# A Nanobody on the Acidic Helix of 3-Dehydroquinate Dehydratase

The target is 3-dehydroquinate dehydratase from the Terrabacteria group of bacteria, an enzyme of the shikimate pathway, which leads to the aromatic amino acids. The chain shown may be only one domain of the protein.

Target sequence: MKIAIIHGPNLNMLGKRSKEHYGILTLDEICDMIIEKFPSVDFIFFQSNHEGQIIDFIQDVYVDGLVINAGAYTHTSIAIRDALEILTIPKIEVHLSNIYLREPFRHTNYIKDVVLKTFYGEKELSYLKGIQFLVEKIQEIK

The binder is a nanobody, a single antibody domain that meets its target through three loops, CDR1, CDR2 and CDR3.

Starting binder sequence: QVQLQESGGGLVQAGGSLRLSCAASGNPYLLYRLGWYRQAPGKEREFVAAITLLGRTNYADSVKGRFTISRDNAKNTVYLQMNSLKPEDTAVYYCASAAPQYWGQGTQVTVSS

Computed backbone of the complex, before any changes:
């Protein structure tokens, strides 16, 4: 089973951002936690600050399921939304923070309607819950 | 884009040692987990070893205790130290990344009896 995990802009700077919103883990520590908790899954990690690179990655990836945390592009990128919509594989969205308790401009979510479910507001635990849900969905399709 | 370039293959006698290198470039998270696979003539490609950016390692049972994977993150280079080599270790060794989705060209390792 192969799962792609995509991180959008600034998420490579986790550990230096607001601990209240994002927690204390670095992106590398989140990636290792994910590998440790799901040892039977082959993960492809990708992070970019560039919208076009995220789109190109989505177009080239060959996986059974996809996890995305698009960062700020969640609120602005119809282009990423449309790229995700082309994929017929199961997809889920993750956020570290509860975006709905933050600034009003974070309440728009262009990604939520092209994924199966959004997991948010529980920091790194959102990834574990999201990936467990996705693994179960991939197994149901088989 | 990922580029992977292996080196260090060659001919060695059984019981000998060899060190493979893989120079990697590309998106840092596509290189998060780097690994070695091998393919003997007429066999399927098989997993050998892998290492994450934070140093977490995995080994195939057939190489545990004989092979050691390591990584220099400043150089984006991964190494495979192969000790106590056996004729059955003869294969083309491939560096790979991203689950794997990206592959190097391969380097031949030949272990003579």
């Amino acid at each position: 089973m192969k799962i792609a995990i995509i991180h959008g802009p600034n998420l490579n700077m986790l550990g230096k951002r607001s601990k209240e919103h994002y927690g204390i883990l670095t992106l590398d520590e989140i990636c290792d936690m994910i590998i440790e908790k799901f040892p039977s899954v082959d993960f492809i990690f990708f992070q970019s600050n560039h919208e076009g690179q995220i789109i190109d990655f989505i177009q080239d990836v060959y996986v059974d399921g996809l996890v995305i945390n698009a960062g700020a592009y969640t609120h602005t990128s119809i282009a990423i939304r449309d790229a995700l919509e082309i994929l017929t594989i199961p997809k889920i969205e993750v956020h570290l923070s509860n975006i709905y308790l933050r600034e009003p401009f974070r309440h728009t979510n262009y990604i939520k309607d092209v994924v199966l479910k959004t997991f948010y507001g529980e920091k790194e635990l959102s990834y574990l819950k999201g990936i467990q849900f996705l693994v179960e969905k991939i197994q149901e399709i088989k | 884009q990922v580029q992977l370039q292996e080196s260090g293959g060659g001919l060695v006698q059984a019981g000998g040692s060899l060190r493979l290198s893989c120079a990697a470039s590309g998106n840092p998270y596509l290189l998060y987990r780097l690994g070695w696979y091998r393919q003997a003539p007429g066999k399927e490609r098989e997993f050998v070893a892998a290492i994450t950016l934070l140093g977490r390692t995995n080994y195939a049972d057939s190489v545990k205790g004989r092979f050691t994977i390591s990584r220099d993150n400043a150089k984006n280079t991964v190494y495979l130290q192969m000790n106590s080599l056996k004729p059955e270790d003869t294969a083309v060794y491939y560096c790979a990344s991203a689950a794997p989705q990206y592959w190097g060209q391969g380097t031949q390792v030949t272990v003579s009896s």

Residues in both chains are numbered sequentially along the sequences shown. Structures and changes in binding alike are computed here, not measured.

## The site: an acidic helix beside a greasy strand

The site joins two surfaces of the target. One is a helix with acidic residues (Asp28, Glu29, Asp32, Glu36) set among greasy ones (Leu27, Cys31, Ile35). The other is a strand running from Asp42 to Gln47, rich in phenylalanine, with Lys2 on a strand nearby. In the starting model, CDR1 of the binder spans helix and strand, CDR2 lies over the helix, and CDR3 reaches the strand near Asp42 and Ile44. Each design below is compared with the baseline, meaning the best design so far.

## CDR2 over the helix, CDR1 in the groove

The mutation Leu54Glu puts an acid in CDR2. The design is far inferior by the score, so the baseline stays as it was. Leu54 packs on the target's Asp28, Glu29 and Asp32, whereas the model finds no reliable placement for Glu54. The likely reason is charge: a negative side chain is brought up to three negative ones.

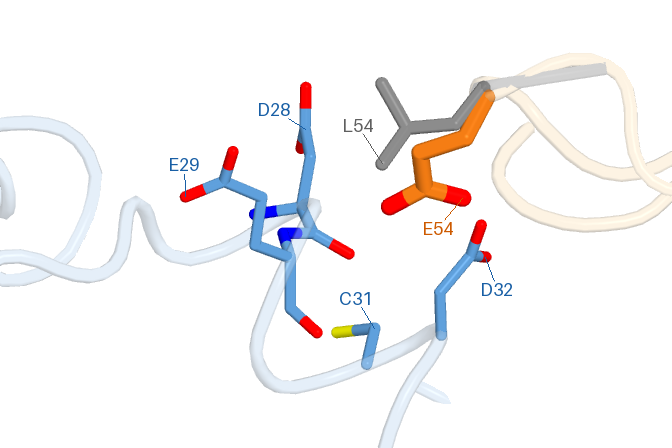
Leu54Glu, laid onto the earlier design's pose, with the old side chain gray, the new one orange and the target's Asp28, Glu29, Cys31 and Asp32 blue. The close-ups each come from a single predicted structure, whose polar contacts are dashed; the text goes by what most predictions agree on, which may be fewer bonds.

The next design carries two CDR1 mutations, Tyr29Phe and Tyr32Arg. It ranks far worse and is dropped. In the baseline, Tyr29 packs on Leu27, Asp28, Cys31, Phe45, Phe46 and Gln47 of the target and hydrogen-bonds to Asp28. Tyr32 packs on Asp28, Cys31, Ile35 and Phe45, and its side chain hydrogen-bonds to Asp32 and to the backbone of Asp28 and Asp32. Neither replacement is placed with confidence, and the pair alone cannot show which mutation does the damage.

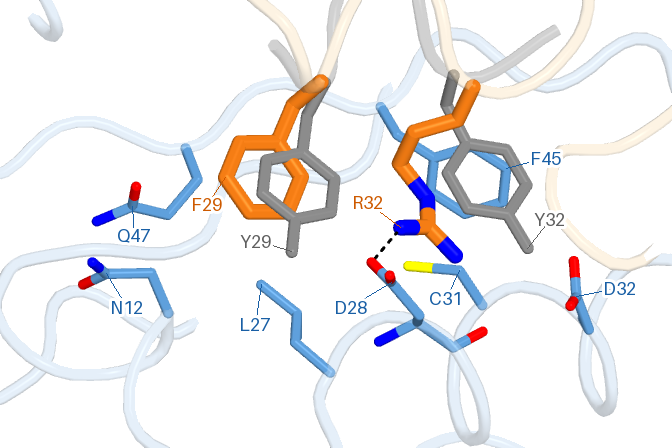
Tyr29Phe and Tyr32Arg beside target residues including Leu27, Asp28, Cys31, Asp32 and Phe45.

Tyr32Arg also appears by itself. This design is predicted to be very harmful, and the baseline is kept. So the arginine is damaging even with Tyr29 intact, although its positive charge might seem to suit Asp28 and Asp32. A plausible reading is that charge does not make up for the lost aromatic ring, which rests against Cys31, Ile35 and Phe45; the new side chain has no dependable position in the model.

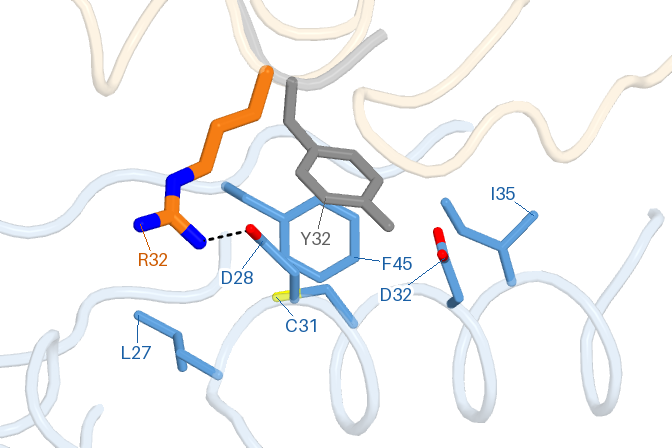
Tyr32Arg with the target's Asp28, Cys31, Asp32, Ile35 and Phe45.

## CDR3 at the strand, CDR2 at the helix

In CDR3, the mutation Ala99Gly removes a single methyl group. It is computed to be favorable, and the design becomes the new baseline. Ala99 packs on the target's Asp42 and Ile44; Gly99 is merely close to Lys2, Asp42, Phe43 and Ile44. On paper that is a loss of contact, so the contacts do not explain the gain. Less crowding near the strand is one possibility.

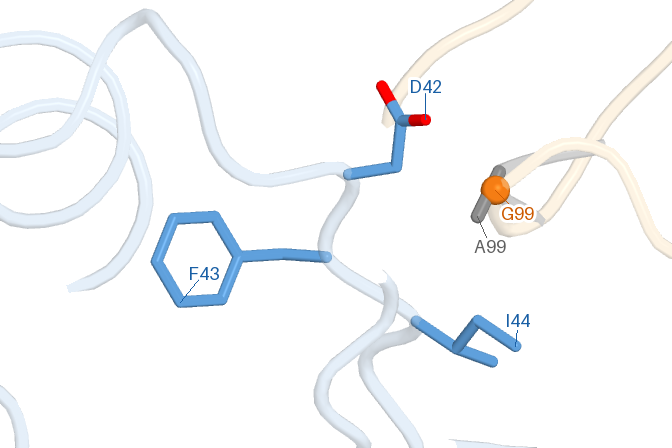
Ala99Gly at the target strand, with Asp42, Phe43 and Ile44.

Leu54Ile swaps one greasy CDR2 side chain for another of equal size. The design is predicted to be harmful, though less severely than Leu54Glu, and is not carried forward. Ile54 keeps its packing on Asp32 but loses Asp28 and Glu29, and the binder's Leu30 no longer packs on the target's Phe57. Since the two side chains are equally nonpolar, the difference probably lies in their shape.

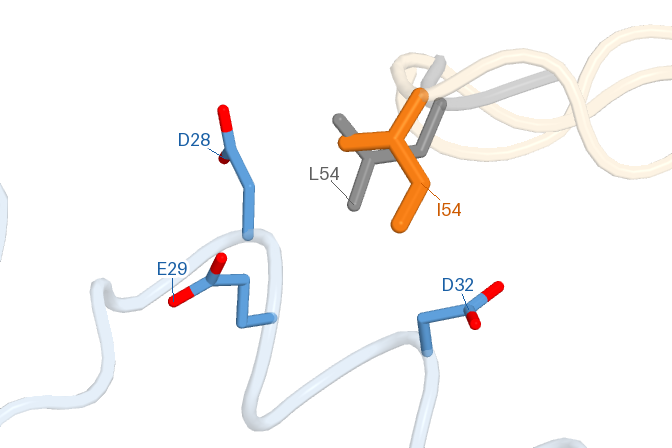
Leu54Ile with the target's Asp28, Glu29 and Asp32.

The mutation Pro100Lys places a positive charge in CDR3. By the score this design is superior, and it becomes the baseline. The backbone of Pro100 had hydrogen-bonded to Lys2 of the target; Lys100 makes no firm contact and only comes near Asp42. The change shows next door, where the backbone of Gly99 now hydrogen-bonds to Lys2 and Asp42, while Ala98 gives up its packing on Ile44. The new hydrogen bonds may outweigh that loss, and a lysine near an aspartate should at least be compatible in charge.

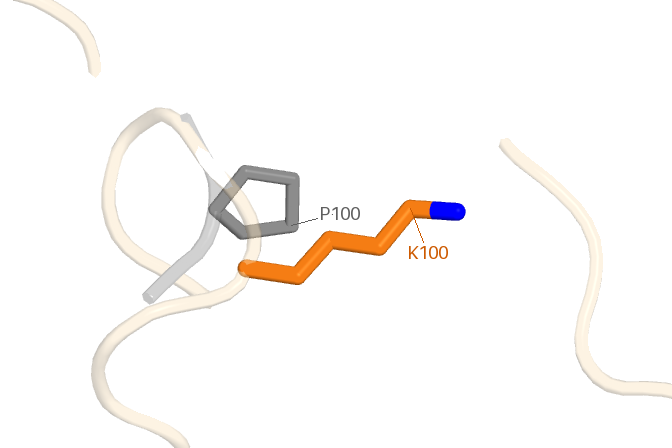
Pro100Lys in CDR3, where no target residue is close enough to be drawn.

At the far side of CDR2, the mutation is Arg56His. The design is expected to reduce affinity sharply, and the baseline stands. Arg56 forms salt bridges with Asp32 and Glu36 of the target and also packs on Glu36. His56 lies near both acids but engages neither firmly. Histidine is shorter and largely uncharged at neutral pH, which fits the loss of both kinds of contact.

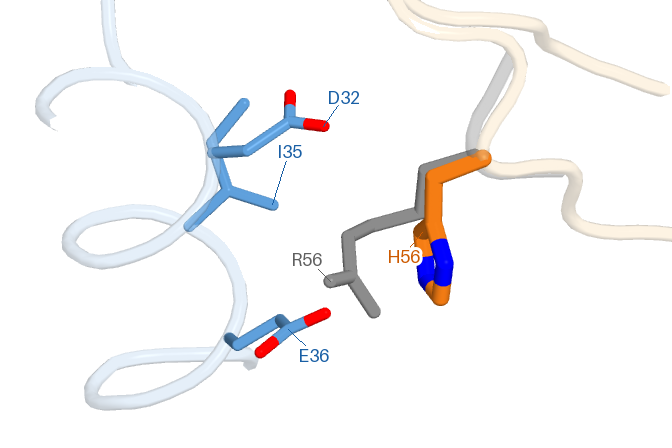
Arg56His with the target's Asp32, Ile35 and Glu36.

## CDR1 and CDR2 around Asp28 and Asp32

Tyr29Gln trades an aromatic CDR1 side chain for a polar one. The design ranks far worse, so it is set aside. Tyr29 lies among the target's Leu27, Cys31, Phe45 and Phe46 while hydrogen-bonding to Asp28; Gln29 has no trustworthy placement. Glutamine can hydrogen-bond, but it is a poor match for so greasy a pocket, which probably accounts for much of the loss.

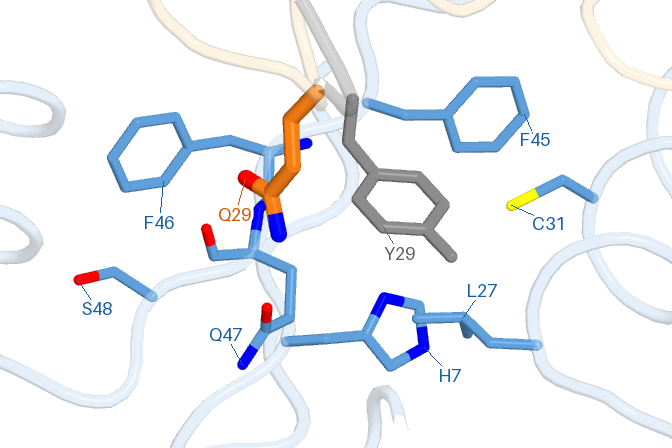
Tyr29Gln, laid onto the earlier design's pose, among target residues including Leu27, Cys31, Phe45 and Phe46.

Thr52Lys introduces a long, positive side chain in CDR2. It is computed to be strongly unfavorable, and the baseline does not change. Thr52 hydrogen-bonds to the target's Asp32, whereas the position of Lys52 is unresolved. Charge alone would suggest the opposite result beside an aspartate, so the extra bulk is the likelier problem.

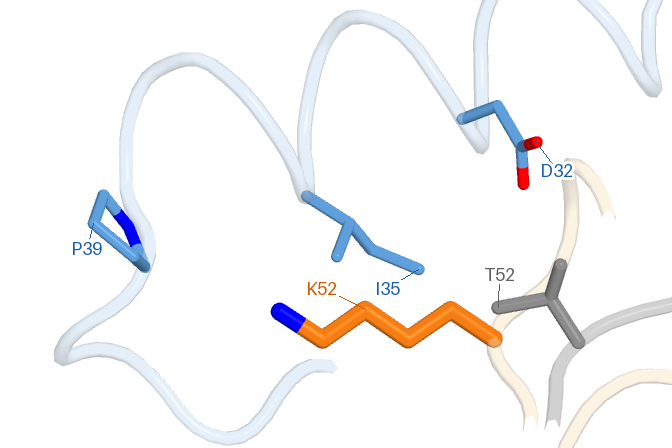
Thr52Lys, laid onto the earlier design's pose, with the target's Asp32, Ile35 and Pro39.

One position along, Leu53Val shortens a greasy side chain. The design is expected to enhance affinity and is taken as the baseline. Yet Leu53 only grazes the target's Asp28, and Val53 does the same. Nothing in the contacts accounts for the improvement.

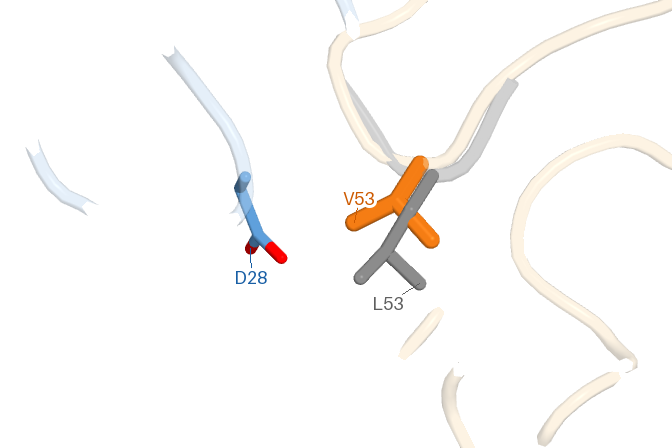
Leu53Val near the target's Asp28.

The next design combines Tyr32Met in CDR1 with Leu54Tyr in CDR2. It is far inferior by the score, and the baseline is retained. Tyr32 had offered both an aromatic face and hydrogen bonds to the target's Asp28 backbone and Asp32, and Leu54 had packed on Asp28, Glu29 and Asp32. Neither new side chain is confidently placed. Methionine cannot replace the tyrosine's hydrogen bonds, but the share of harm due to each mutation stays unknown.

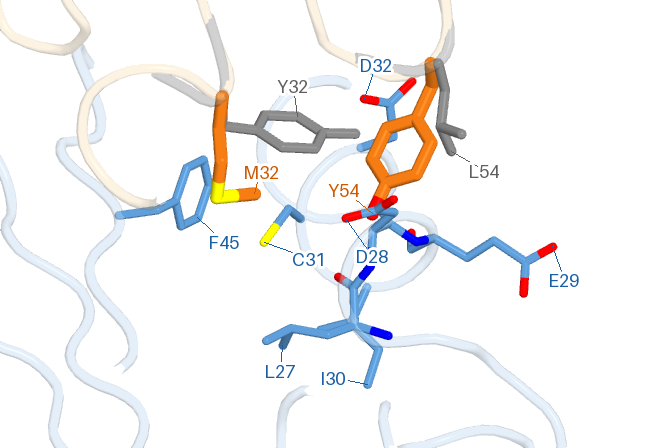
Tyr32Met and Leu54Tyr, laid onto the earlier design's pose, with target residues including Asp28, Glu29, Cys31, Asp32 and Phe45.

## Tyr29 between helix and strand

Tyr29Met keeps a long, greasy side chain but removes the ring and the hydroxyl. The design ranks worse, though not drastically so, and is not adopted. Met29 still packs on the target's Leu27, Phe45, Phe46 and Gln47, but contact with Asp28 and Cys31 disappears, including the hydrogen bond to Asp28. A nonpolar side chain fits the greasy part of this pocket and, presumably, not its acidic edge.

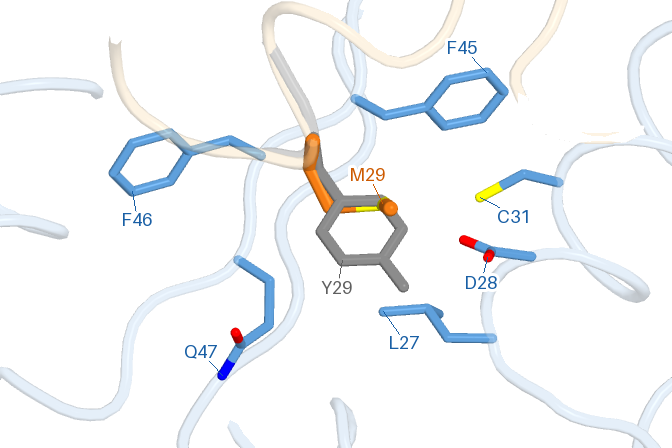
Tyr29Met with the target's Leu27, Asp28, Cys31, Phe45, Phe46 and Gln47.

Tyr29Phe, now alone, keeps the ring and removes only the hydroxyl. It is predicted to be very harmful, and the baseline remains. Phenylalanine cannot make the hydrogen bond to the target's Asp28, and the model gives it no secure position. Methionine lacks that bond too and fares less badly, so the missing hydroxyl is probably not the whole story.

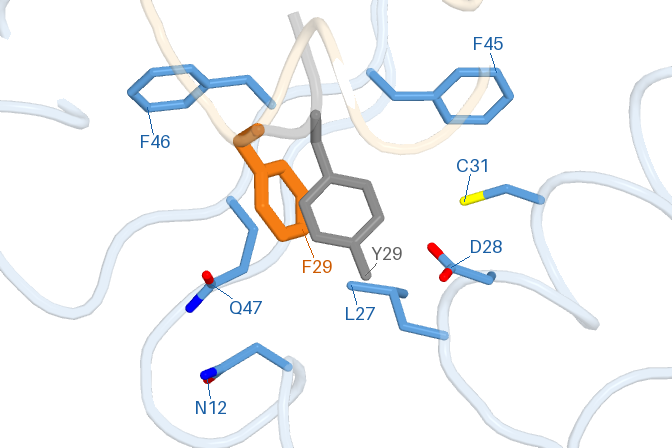
Tyr29Phe with target residues including Leu27, Asp28, Cys31, Phe45 and Phe46.

With Tyr29Leu, the position receives a smaller, branched greasy side chain. This design too ranks far worse, leaving the baseline in place. Leu29 has neither ring nor hydroxyl, and its placement is uncertain. It may simply be too small to fill the space between the target's helix and strand.

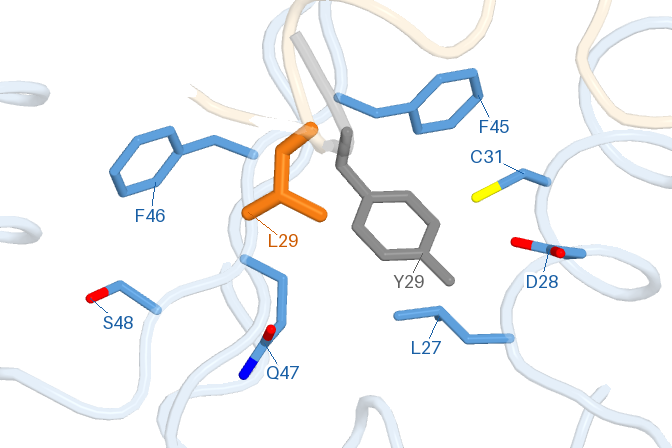
Tyr29Leu, laid onto the earlier design's pose, with target residues including Leu27, Asp28, Cys31, Phe45 and Phe46.

## The edges of the site: CDR2 and CDR3

Two loops change together in the design with Leu54His and Gly99Glu. It is expected to reduce affinity severely, and the baseline is unchanged. Leu54 gives up its packing on the target's Asp28, Glu29 and Asp32, and Gly99 its backbone hydrogen bonds to Lys2 and Asp42; neither replacement has a reliable pose. An acid near Asp42 is a likely source of repulsion, but the two effects cannot be separated.

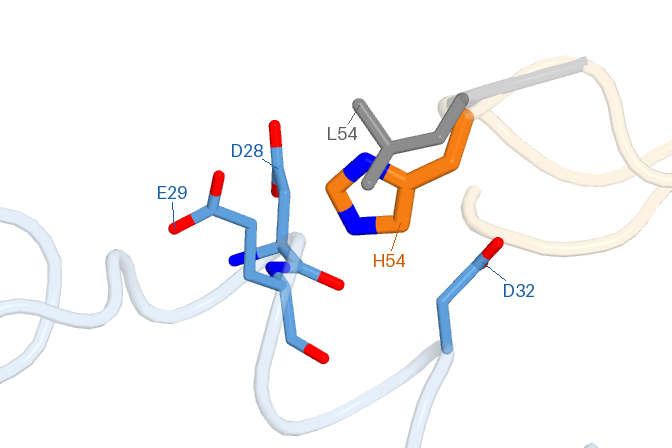
Leu54His, laid onto the earlier design's pose, with the target's Asp28, Glu29 and Asp32.

A further CDR2 pair is Val53Arg with Arg56Leu, which moves the positive charge from one position to the other. The design is computed to be favorable and becomes the baseline. Arg53 forms a salt bridge with the target's Asp28, where Val53 had scarcely made contact. Leu56 gives up the salt bridges to Asp32 and Glu36 but packs on Asp32, Ile35 and Glu36. Tyr32 loses its packing on Asp32. The exchange seems to match charge to Asp28 and greasiness to Ile35, though the credit belongs to the pair.

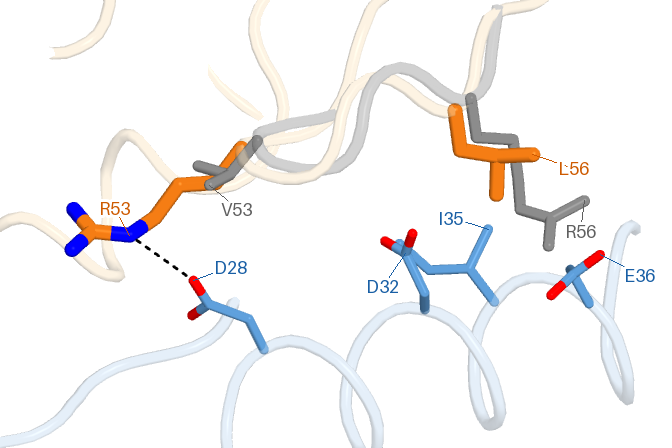
Val53Arg and Arg56Leu over the helix, with the target's Asp28, Asp32, Ile35 and Glu36.

Gly99Met puts a long, greasy side chain in CDR3. The design is inferior by the score, and the baseline holds. Met99 packs on the target's Asp42, and Ala98 regains its packing on Ile44, but the backbone hydrogen bonds from position 99 to Lys2 and Asp42 are gone. Greasy contact with a charged aspartate is probably a weak substitute.

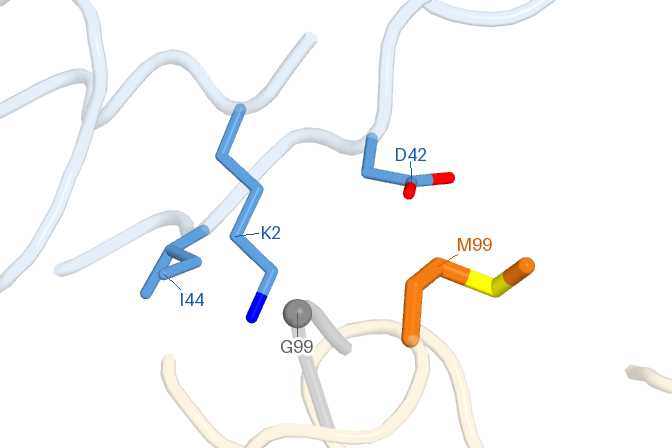
Gly99Met with the target's Lys2, Asp42 and Ile44.

The mutations Asn27Ala in CDR1 and Leu56Asp in CDR2 come together. This design ranks far worse, and the baseline is kept. Asn27 packs on the target's Phe46 and its side chain hydrogen-bonds to the backbone of Gln47, which alanine cannot do. Leu56 packs on Asp32, Ile35 and Glu36, where an aspartate would probably be repelled by the two acids. Neither new residue is placed with confidence, and their effects remain entangled.

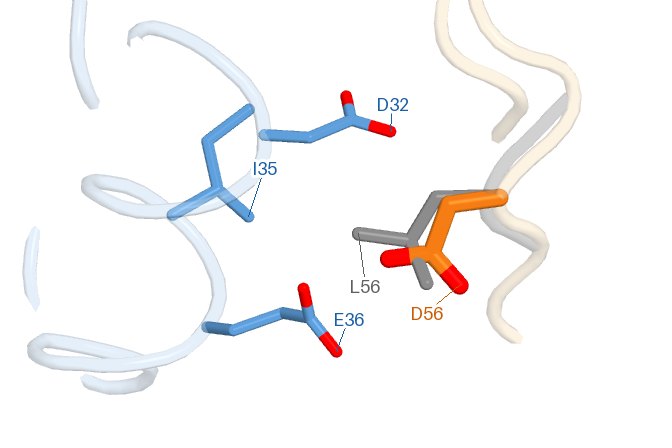
Leu56Asp, laid onto the earlier design's pose, with the target's Asp32, Ile35 and Glu36.

## The whole interface

The best design overall is the one that introduced Val53Arg and Arg56Leu. Relative to the start it carries Leu53Arg, Arg56Leu, Ala99Gly and Pro100Lys, and it ranks far better.

Final binder sequence: QVQLQESGGGLVQAGGSLRLSCAASGNPYLLYRLGWYRQAPGKEREFVAAITRLGLTNYADSVKGRFTISRDNAKNTVYLQMNSLKPEDTAVYYCASAGKQYWGQGTQVTVSS

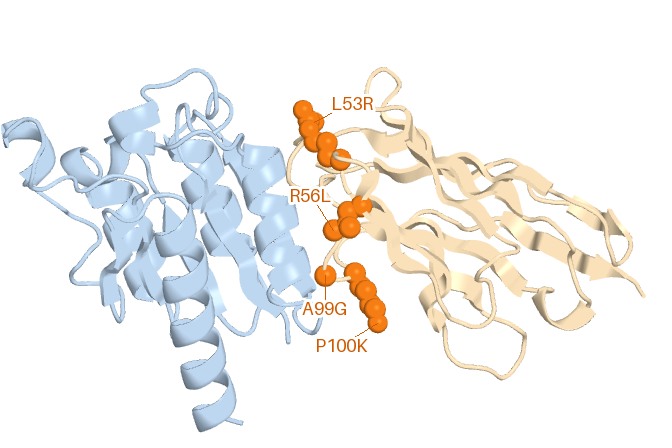
The whole final complex, with the target pale blue, the binder pale orange and the side chains that differ from the start shown as orange spheres.

## What this target wants from a binder

The predictions favor a tyrosine at position 29, between helix and strand: glutamine, methionine, phenylalanine and leucine all rank worse there, so ring and hydroxyl seem to be needed together. Position 32 also favors tyrosine. Arginine alone is strongly unfavorable, and methionine fails to rank well in a pair.

Over the helix, position 54 favors leucine. Isoleucine is worse and glutamate far worse, while tyrosine and histidine were seen only in unfavorable pairs. Position 52 favors the small, polar threonine over lysine. Arginine at 53 and leucine at 56 work as a pair, the first meeting Asp28 and the second resting beside Ile35. Arginine at 56 also served in earlier baselines, but histidine there is predicted to be poor.

At the strand, position 99 favors glycine, whose backbone reaches Lys2 and Asp42; methionine is worse, and glutamate appeared only in an unfavorable pair. Lysine at 100 is favored over proline, for reasons only partly visible. Asn27, Leu30 and Gln101 make contacts too, but no mutation tests any of them alone.

What to avoid follows mostly from the acidic helix: negative side chains facing it, clearest at position 54 and likely at 56. Positive charge is no cure-all, since it appears to help at 53 yet is harmful at 32 and 52, where it displaces a side chain that already fits.